# Fitting a minibinder to a HEPN domain-containing protein

How does a small helical protein grip a surface where oily and charged side chains lie side by side? Covering nonpolar groups is favorable, but taking water away from a charge is costly unless a partner replaces it. That is the problem posed by this site on a HEPN domain-containing protein from unclassified Candidatus Altiarchaeales.

Target sequence: MADSRDDIDINLIKAFEQRSRADLHSANSLLKSGDYADAAYHAQQCAEKIVKCILILNNQFERTHLTSGIFEECISLLDDKNEWKNKLNDAVEEVRRLEKHWILPRYPEPYNEDVWNPIEEYTKKDAEEAIEKAKFVLDTLTGFMKEVHGIEF

Starting minibinder, 89 residues: NDDDDDIEEAERIISEAKSFLNMLEQDIEEGEFDGHGKPILVFLKYIFRQLKKDSDGFDDDSKEKVEEQLEELKEKIAELDEIIKEKEQ

Predicted starting complex, target first:
């Protein structure tokens, strides 16, 4: 019976990737339904979960919803000559741009003399852009983990 | 224990908020402003309120450090809020 820390981490990484892909699938279904705020939320959840796979690999896992800073720290430790570094830095920026969708789709918020109402504020374009960013992050990070770390999803 | 972790988390969130502000400023300067900085500012105001609330539980030295960063964030949010109001009319 293999009871190593590495086996558990790999299984956890694979489970997070499965959840991440499920969130992307949900986001696409919600886009088709015209539920744009909910679609953007699930796009953010997709990106958050695949970033957490990277955090597990770097022994820096945290339960935060604002993961781009920790993710950027992980990427900053890569050799400047690593061919993935530029694409991973692009992914950091996309994760950062997605982070507002953790909260804004779910809750009304006061804003000056007005109210942010997610149902009224989110458009089809907002949902499409969020999904495109999430897909880029998912593809980039799974490609990196496969090629550099040998993890098969 | 928990206090140190909470302070590190607050500082990380402030750093991310500043990155959002820099991103919005660059978009404005480059003419890439899409007419809607509102989501970013709503998010930043939410973050500011949460950090202010969380910092009330910090010890005095940690609270003073975080409060300086929060005041800096508040001023920047106010600046960009005015720019957005002007562009929306």
């Amino acid at each position: 019976m293999a009871d190593s820390r590495d086996d558990i981490d790999i299984n956890l990484i694979k489970a997070f990737e499965q959840r991440s892909r499920a969130d992307l699938h949900s986001a696409n279904s919600l886009l088709k339904s015209g539920d744009y705020a909910d679609a953007a939320y699930h796009a953010q959840q997709c990106a958050e979960k695949i970033v957490k796979c990277i955090l597990i690999l770097n022994n820096q896992f945290e339960r935060t919803h604002l993961t781009s800073g920790i993710f950027e720290e992980c990427i900053s430790l890569l050799d400047d000559k690593n061919e993935w570094k530029n694409k991973l830095n692009d992914a950091v920026e996309e994760v950062r741009r997605l982070e507002k969708h953790w909260i804004l789709p779910r809750y009304p918020e006061p804003y000056n003399e007005d109210v942010w109402n997610p149902i009224e504020e989110y458009t089809k374009k907002d949902a499409e852009e969020a999904i495109e960013k999430a897909k880029f992050v998912l593809d980039t990070l799974t490609g990196f983990m496969k090629e550099v770390h040998g993890i098969e999803f | 224990n928990d206090d140190d972790d909470d302070i590190e988390e607050a500082e990380r969130i402030i750093s991310e908020a500043k990155s959002f502000l820099n991103m919005l400023e660059q978009d404005i300067e480059e003419g890439e402003f899409d007419g809607h900085g509102k989501p970013i500012l709503v998010f930043l105001k939410y973050i500011f309120r949460q950090l202010k609330k969380d910092s009330d539980g910090f010890d005095d030295d940690s609270k003073e450090k975080v409060e300086e960063q929060l005041e800096e964030l508040k001023e920047k949010i106010a600046e960009l809020d005015e720019i957005i109001k002007e562009k929306e009319q």

All structures and binding effects here come from computation, not measurement. Every edit is made to the binder, and each trial starts from the best design so far, called the template.

## Trial 1

Gain, loss or no change from Lys38Glu with Arg49Gly?

Prediction: Loss.

On the template's second helix, Lys38 lies against target Tyr111 and Trp116 and forms a salt bridge with target Glu121, while Arg49 pairs with target Glu109. The variant cannot be placed reliably. Removing both positive partners of these acids is a plausible cause.

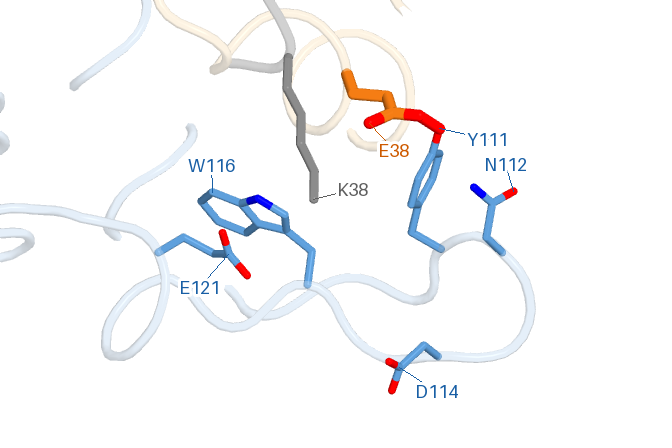
Lys38Glu, with the old side chain gray, the new one orange, and target residues including Tyr111, Trp116 and Glu121 blue. Each close-up shows one of several predicted models, with close polar atoms joined by dashes; a bond that most other predictions lack is treated as absent in the text.

## Trial 2

True or false: Val42Glu with Lys45Tyr would boost predicted affinity?

Prediction: False; affinity goes down.

Binder Val42 nestles among target Leu104, Glu109, Tyr111 and Trp116, and binder Lys45 hydrogen-bonds to target Asn112. The variant's position is uncertain. A carboxylate probably suits this oily, partly acidic patch poorly, although the tyrosine may share the blame.

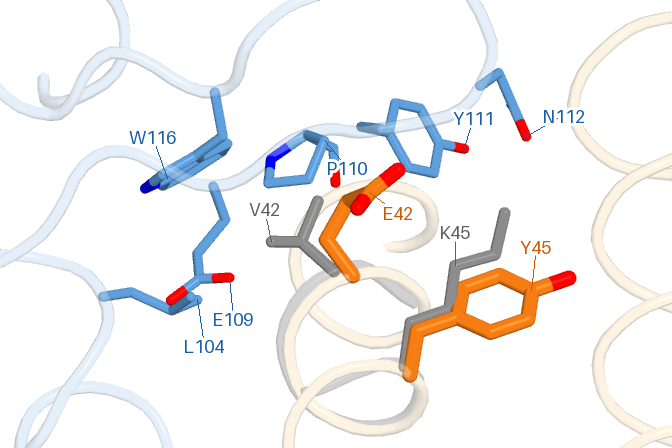
Val42Glu and Lys45Tyr, laid onto the template's pose, near target Leu104, Tyr111, Asn112 and Trp116.

## Trial 3

Does Ile40Glu retain, exceed or fall short of the template's modelled binding?

Prediction: It far exceeds it.

Binder Ile40, on the second helix, has no lasting contact with the target. Glutamate lies along target Lys100 and pairs with its charge, which probably explains the gain, even though binder Arg12 loses its salt bridge to target Glu62. This variant becomes the template.

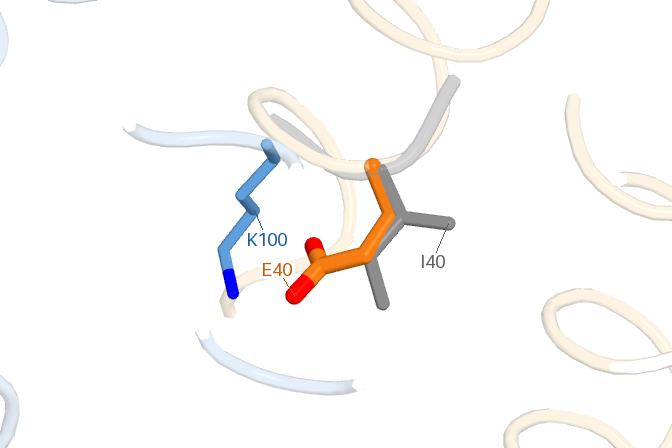
Ile40Glu beside target Lys100.

## Trial 4

Is Met23Glu with Phe43Trp an upgrade?

Prediction: No, a large downgrade.

Binder Met23 rests against target Arg96 and Arg97, while binder Phe43 is surrounded by target Leu66, Glu99, Lys100, Ile103 and Leu104. No dependable arrangement emerges for the variant. Tryptophan may be too bulky for that pocket, but its effect cannot be separated from the glutamate's.

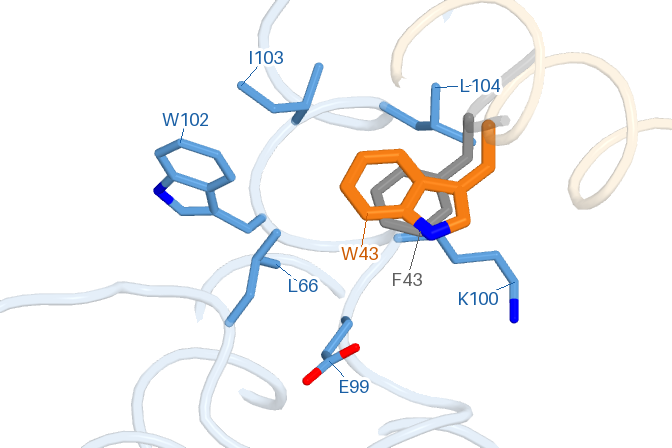
Phe43Trp among target Leu66, Glu99, Lys100, Ile103 and Leu104.

## Trial 5

Would you expect Met23Leu with Glu40His to make a weaker binder?

Prediction: Yes, a weaker binder.

Binder Leu23 keeps methionine's contacts and adds target Glu93. Binder His40 still touches target Lys100, but the salt bridge is gone, as expected for a mostly neutral side chain. That loss is the likelier cause, despite a new bridge between binder Lys38 and target Asp114.

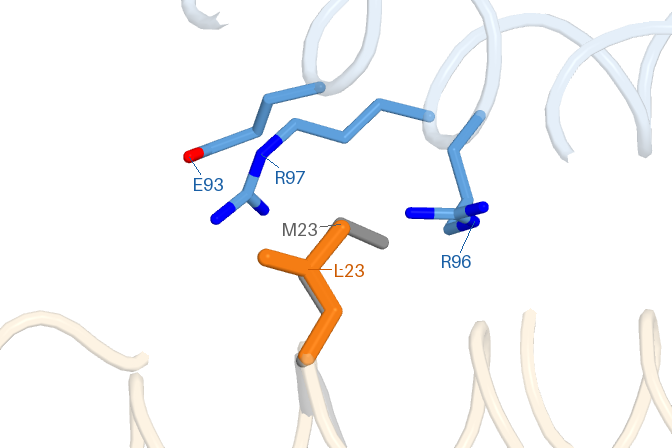
Met23Leu beside target Glu93, Arg96 and Arg97.

## Trial 6

Gain, loss or no change from Glu16Gln, Phe20Glu and Asp34Ser?

Prediction: A large loss.

Binder Gln16 removes a negative charge near target Glu99 and hydrogen-bonds to the backbone of target Leu66. Binder Glu20, however, brings another charge near that same acid and gives up the ring's contact with target Arg96, which may be the main cost. Binder loop position 34 makes no consistent contact before or after.

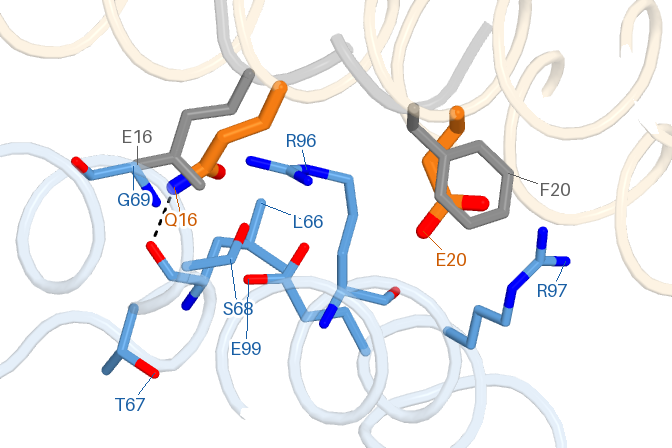
Glu16Gln and Phe20Glu near target Leu66, Arg96 and Glu99.

## Trial 7

True or false: Val42Met would raise computed affinity?

Prediction: False; affinity falls.

Methionine touches the same target residues as valine, but its neighbors suffer: binder Phe43 loses target Leu104, and binder Tyr46 loses target Glu109. Being nonpolar is apparently not enough here, and the longer chain may crowd the surrounding fit.

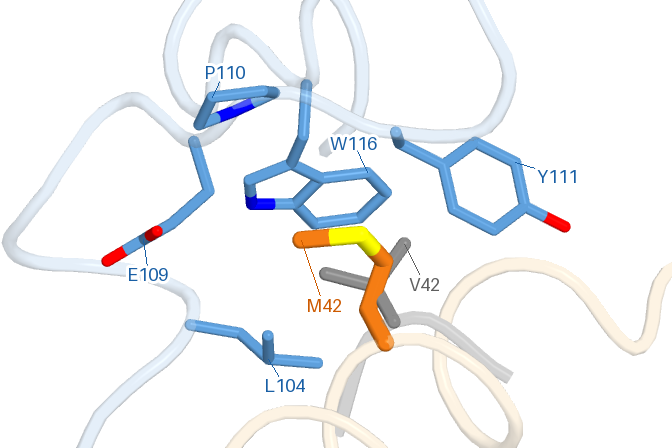
Val42Met among target Leu104, Glu109, Tyr111 and Trp116.

## Trial 8

Is Ile47Val with Asp81Thr an upgrade?

Prediction: No, a downgrade.

Binder Ile47 just grazes target Leu66, and the shorter valine loses that touch. On the binder's third helix, Asp81 hydrogen-bonds to target Asn112, whereas threonine does not. Either loss could account for the result.

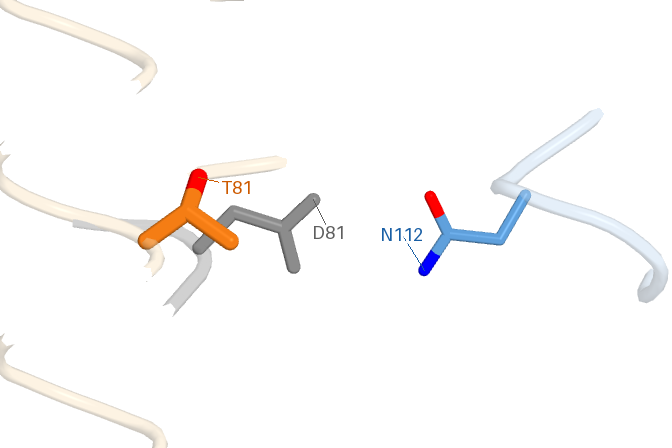
Asp81Thr near target Asn112.

## Trial 9

Might Glu16Lys, Asp27Asn and Pro39Gln together weaken modelled binding?

Prediction: Yes, binding weakens.

Binder position 16 leaves target Leu66, and position 27 loses its salt bridge to target Arg97. Binder Gln39 keeps proline's contacts with target Lys100 and Trp116, adding Leu104 and a hydrogen bond to Asp126. The whole binder shifts, gaining some contacts while its Ser19, Met23 and Glu40 lose others, so no single edit can be blamed.

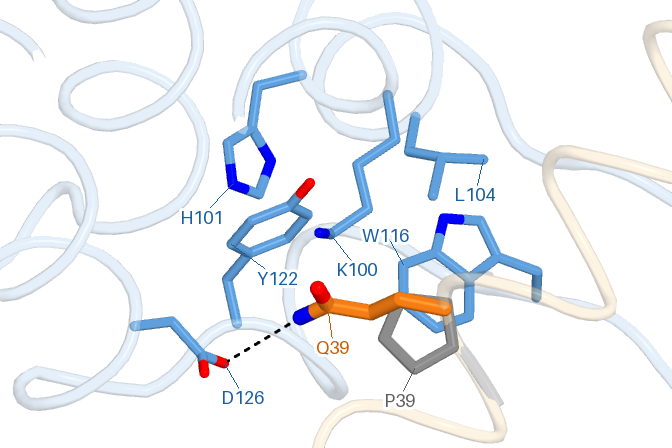
Pro39Gln among target Lys100, Leu104, Trp116 and Asp126.

## Trial 10

Do Glu8Tyr, Met23Leu and His36Thr make this a weaker binder in the model?

Prediction: Not weaker; stronger, in fact.

On the binder's first helix, Leu23 again adds target Glu93 to Arg96 and Arg97, and Tyr8 brushes target Glu62, where glutamate had no regular partner. Binder loop position 36 stays disengaged. Binder Arg12 also gains hydrogen bonds to target Thr64 and the Leu66 backbone. A better-seated first helix may be responsible, though no edit is isolated. All three enter the template.

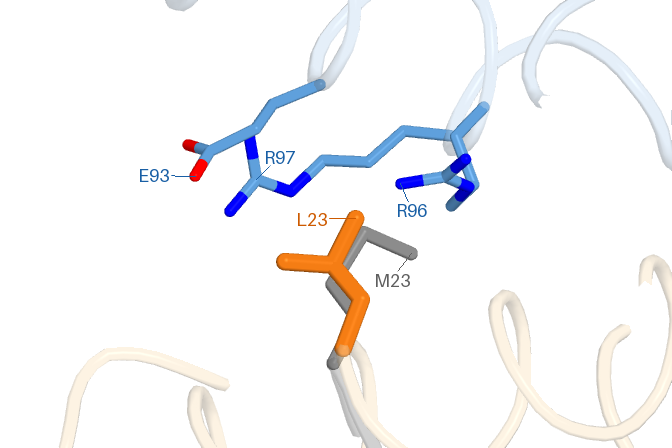
Met23Leu with target Glu93, Arg96 and Arg97.

## Trial 11

Gain, loss or no change from Glu9Ala, Arg12Glu and Lys45Ile?

Prediction: A large loss.

In this template, binder Arg12 pairs with target Glu62, touches target Ile70 and makes the hydrogen bonds just described. Glutamate keeps none of this. Binder Ile45 cannot hydrogen-bond to target Asn112 and only skims Tyr111. Binder Ala9 removes a like charge near target Glu62, but any relief seems outweighed.

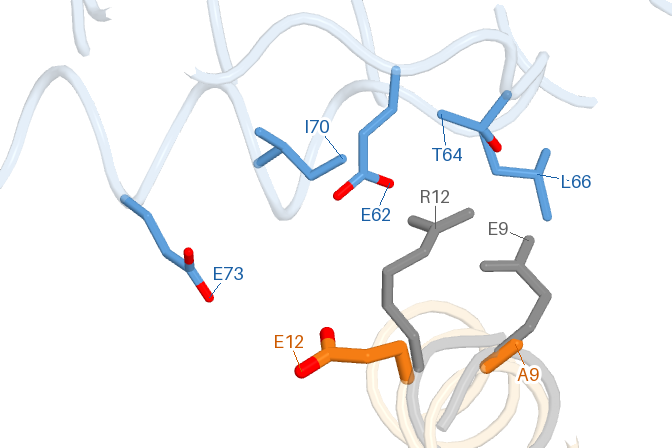
Arg12Glu and Glu9Ala near target Glu62, Thr64, Leu66 and Ile70.

## Trial 12

True or false: Arg12Lys with Ser19Asp would boost predicted affinity?

Prediction: False; affinity drops.

Binder Lys12 preserves the salt bridge to target Glu62 but none of arginine's other contacts, and binder Ile13 loses target Leu66. Binder Asp19 adds a salt bridge to target Arg96, which serine merely touches, yet sits near the negative target Glu72. Charge alone may not replace arginine, although the aspartate could also hurt.

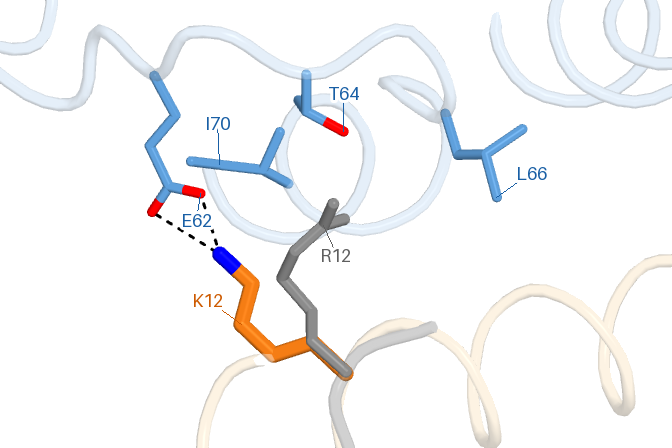
Arg12Lys near target Glu62, Thr64, Leu66 and Ile70.

## Trial 13

Does Ser19Asp with Leu23Ser retain, exceed or fall short of the template's computed binding?

Prediction: It falls far short.

Binder Asp19 again sits near target Glu72, now with no hold on target Arg96. Binder Ser23 trades leucine's broad contact for hydrogen bonds to target Glu93 and Arg97. Such bonds compete with water and may not repay the lost nonpolar surface, especially with repulsion nearby.

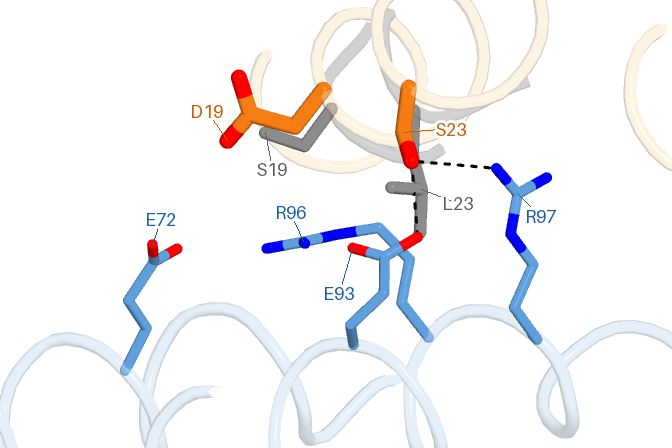
Leu23Ser and Ser19Asp near target Glu72, Glu93, Arg96 and Arg97.

## Trial 14

Is Arg12Asn an upgrade?

Prediction: No, a downgrade.

The short asparagine scarcely reaches target Glu62 and loses target Thr64, Leu66 and Ile70. Binder Tyr8 gains a hydrogen bond to target Glu62, but binder Ile13 and Pro39 slip off target Leu66 and Lys100, respectively. This lone edit suggests that arginine's reach, charge and hydrogen-bond donors help anchor the helix.

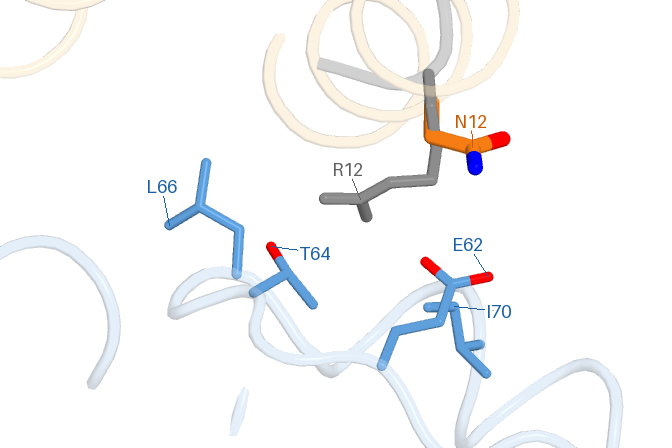
Arg12Asn near target Glu62, Thr64, Leu66 and Ile70.

## Trial 15

Would you expect Asp5Glu with Lys45Gln to weaken binding?

Prediction: No, binding strengthens.

Neither acid at binder position 5 engages the target steadily. Binder Gln45 keeps lysine's hydrogen bond to target Asn112 without the charge, while binder Val42 loses target Glu109. These contacts do not explain the gain. Both edits join the template.

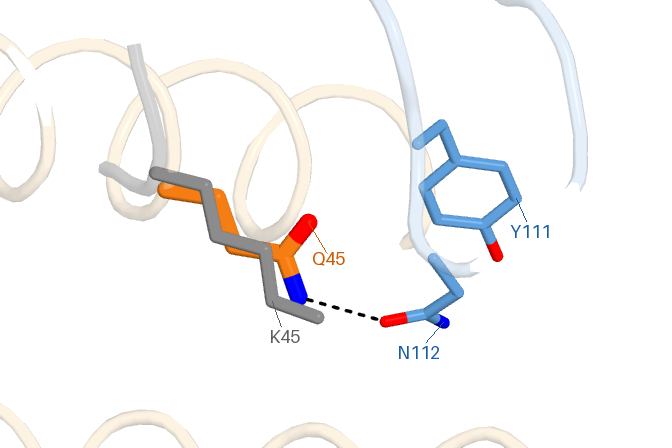
Lys45Gln beside target Tyr111 and Asn112.

## Trial 16

Gain, loss or no change from Pro39Ala with Val42Leu?

Prediction: A large loss.

Binder Ala39 keeps proline's contacts with target Lys100 and Trp116. Binder Leu42 holds target Tyr111 and Trp116 but loses Leu104, as does binder Phe43, and binder Phe20 and Lys38 also shed contacts. As with methionine, a side chain larger than valine may wedge the surfaces apart, though losing proline's rigidity could contribute.

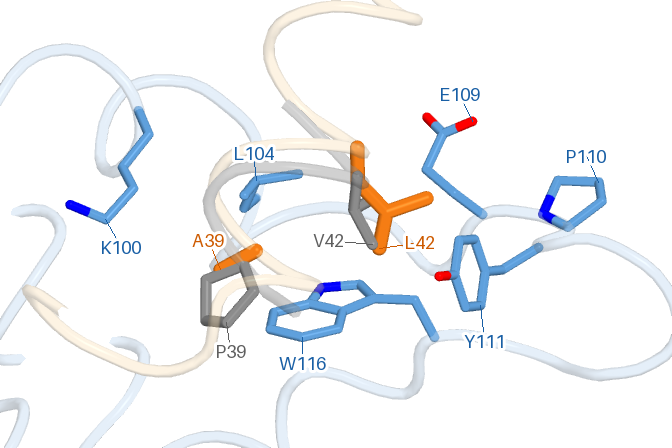
Val42Leu and Pro39Ala among target Lys100, Leu104, Tyr111 and Trp116.

## Trial 17

True or false: Leu41Ala with Tyr46Trp would raise modelled affinity?

Prediction: False; affinity goes down.

Binder Ala41 still meets target Tyr111, and binder Trp46 still meets target Trp102, Ile103 and Glu109. Elsewhere, binder Val42 regains target Glu109, but binder Phe20 and Glu40 no longer lie against target Lys100, and binder Gln45 loses its hydrogen bond. The changes in size may unsettle the wider interface.

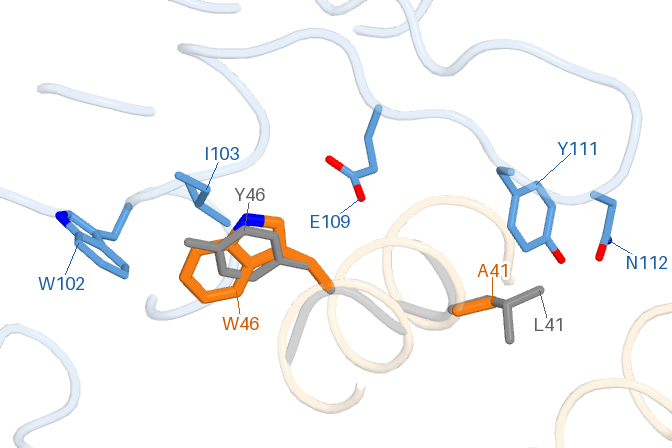
Tyr46Trp and Leu41Ala near target Trp102, Ile103, Glu109 and Tyr111.

## What this target wants from a binder

The best design comes from trial 15 and carries Asp5Glu, Glu8Tyr, Met23Leu, His36Thr, Ile40Glu and Lys45Gln. It is predicted to bind far better than the start, with a confidently modelled interface.

Final sequence: NDDDEDIYEAERIISEAKSFLNLLEQDIEEGEFDGTGKPELVFLQYIFRQLKKDSDGFDDDSKEKVEEQLEELKEKIAELDEIIKEKEQ

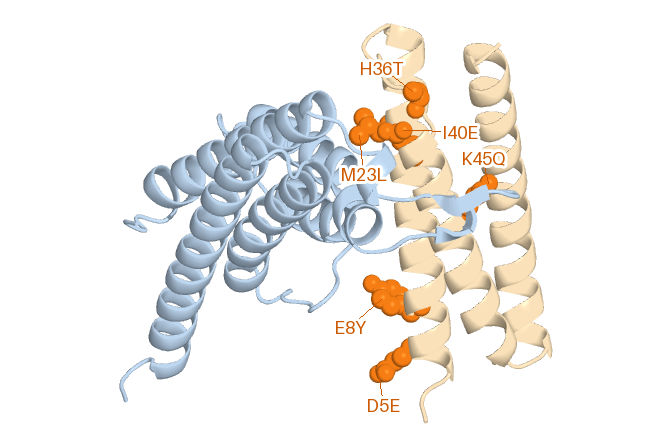
The final complex, with the target pale blue, the binder pale orange and the side chains that differ from the start as orange spheres.

On the binder's second helix, the predictions favor a closely fitted nonpolar center: Pro39, Val42, Phe43 and Tyr46 against the target patch around Ile103, Leu104, Tyr111 and Trp116. Compact valine at 42 has the most direct support. Around this center they favor matched charges, most clearly Glu40 opposite target Lys100, and probably Lys38 and Arg49 opposite target Glu121 and Glu109. Binder position 45 appears to need a hydrogen bond to target Asn112, which glutamine supplies.

On the first helix, they favor arginine at 12, reaching target Thr64 and the Leu66 backbone. They also favor nonpolar side chains at 20 and 23 along target Arg96 and its neighbors, and an acid at 27 for target Arg97, though that evidence comes from combined edits.

The predictions argue against enlarging or charging the central side chains, bringing new acids near target Glu72 or Glu99, and trading broad nonpolar contact for small polar groups.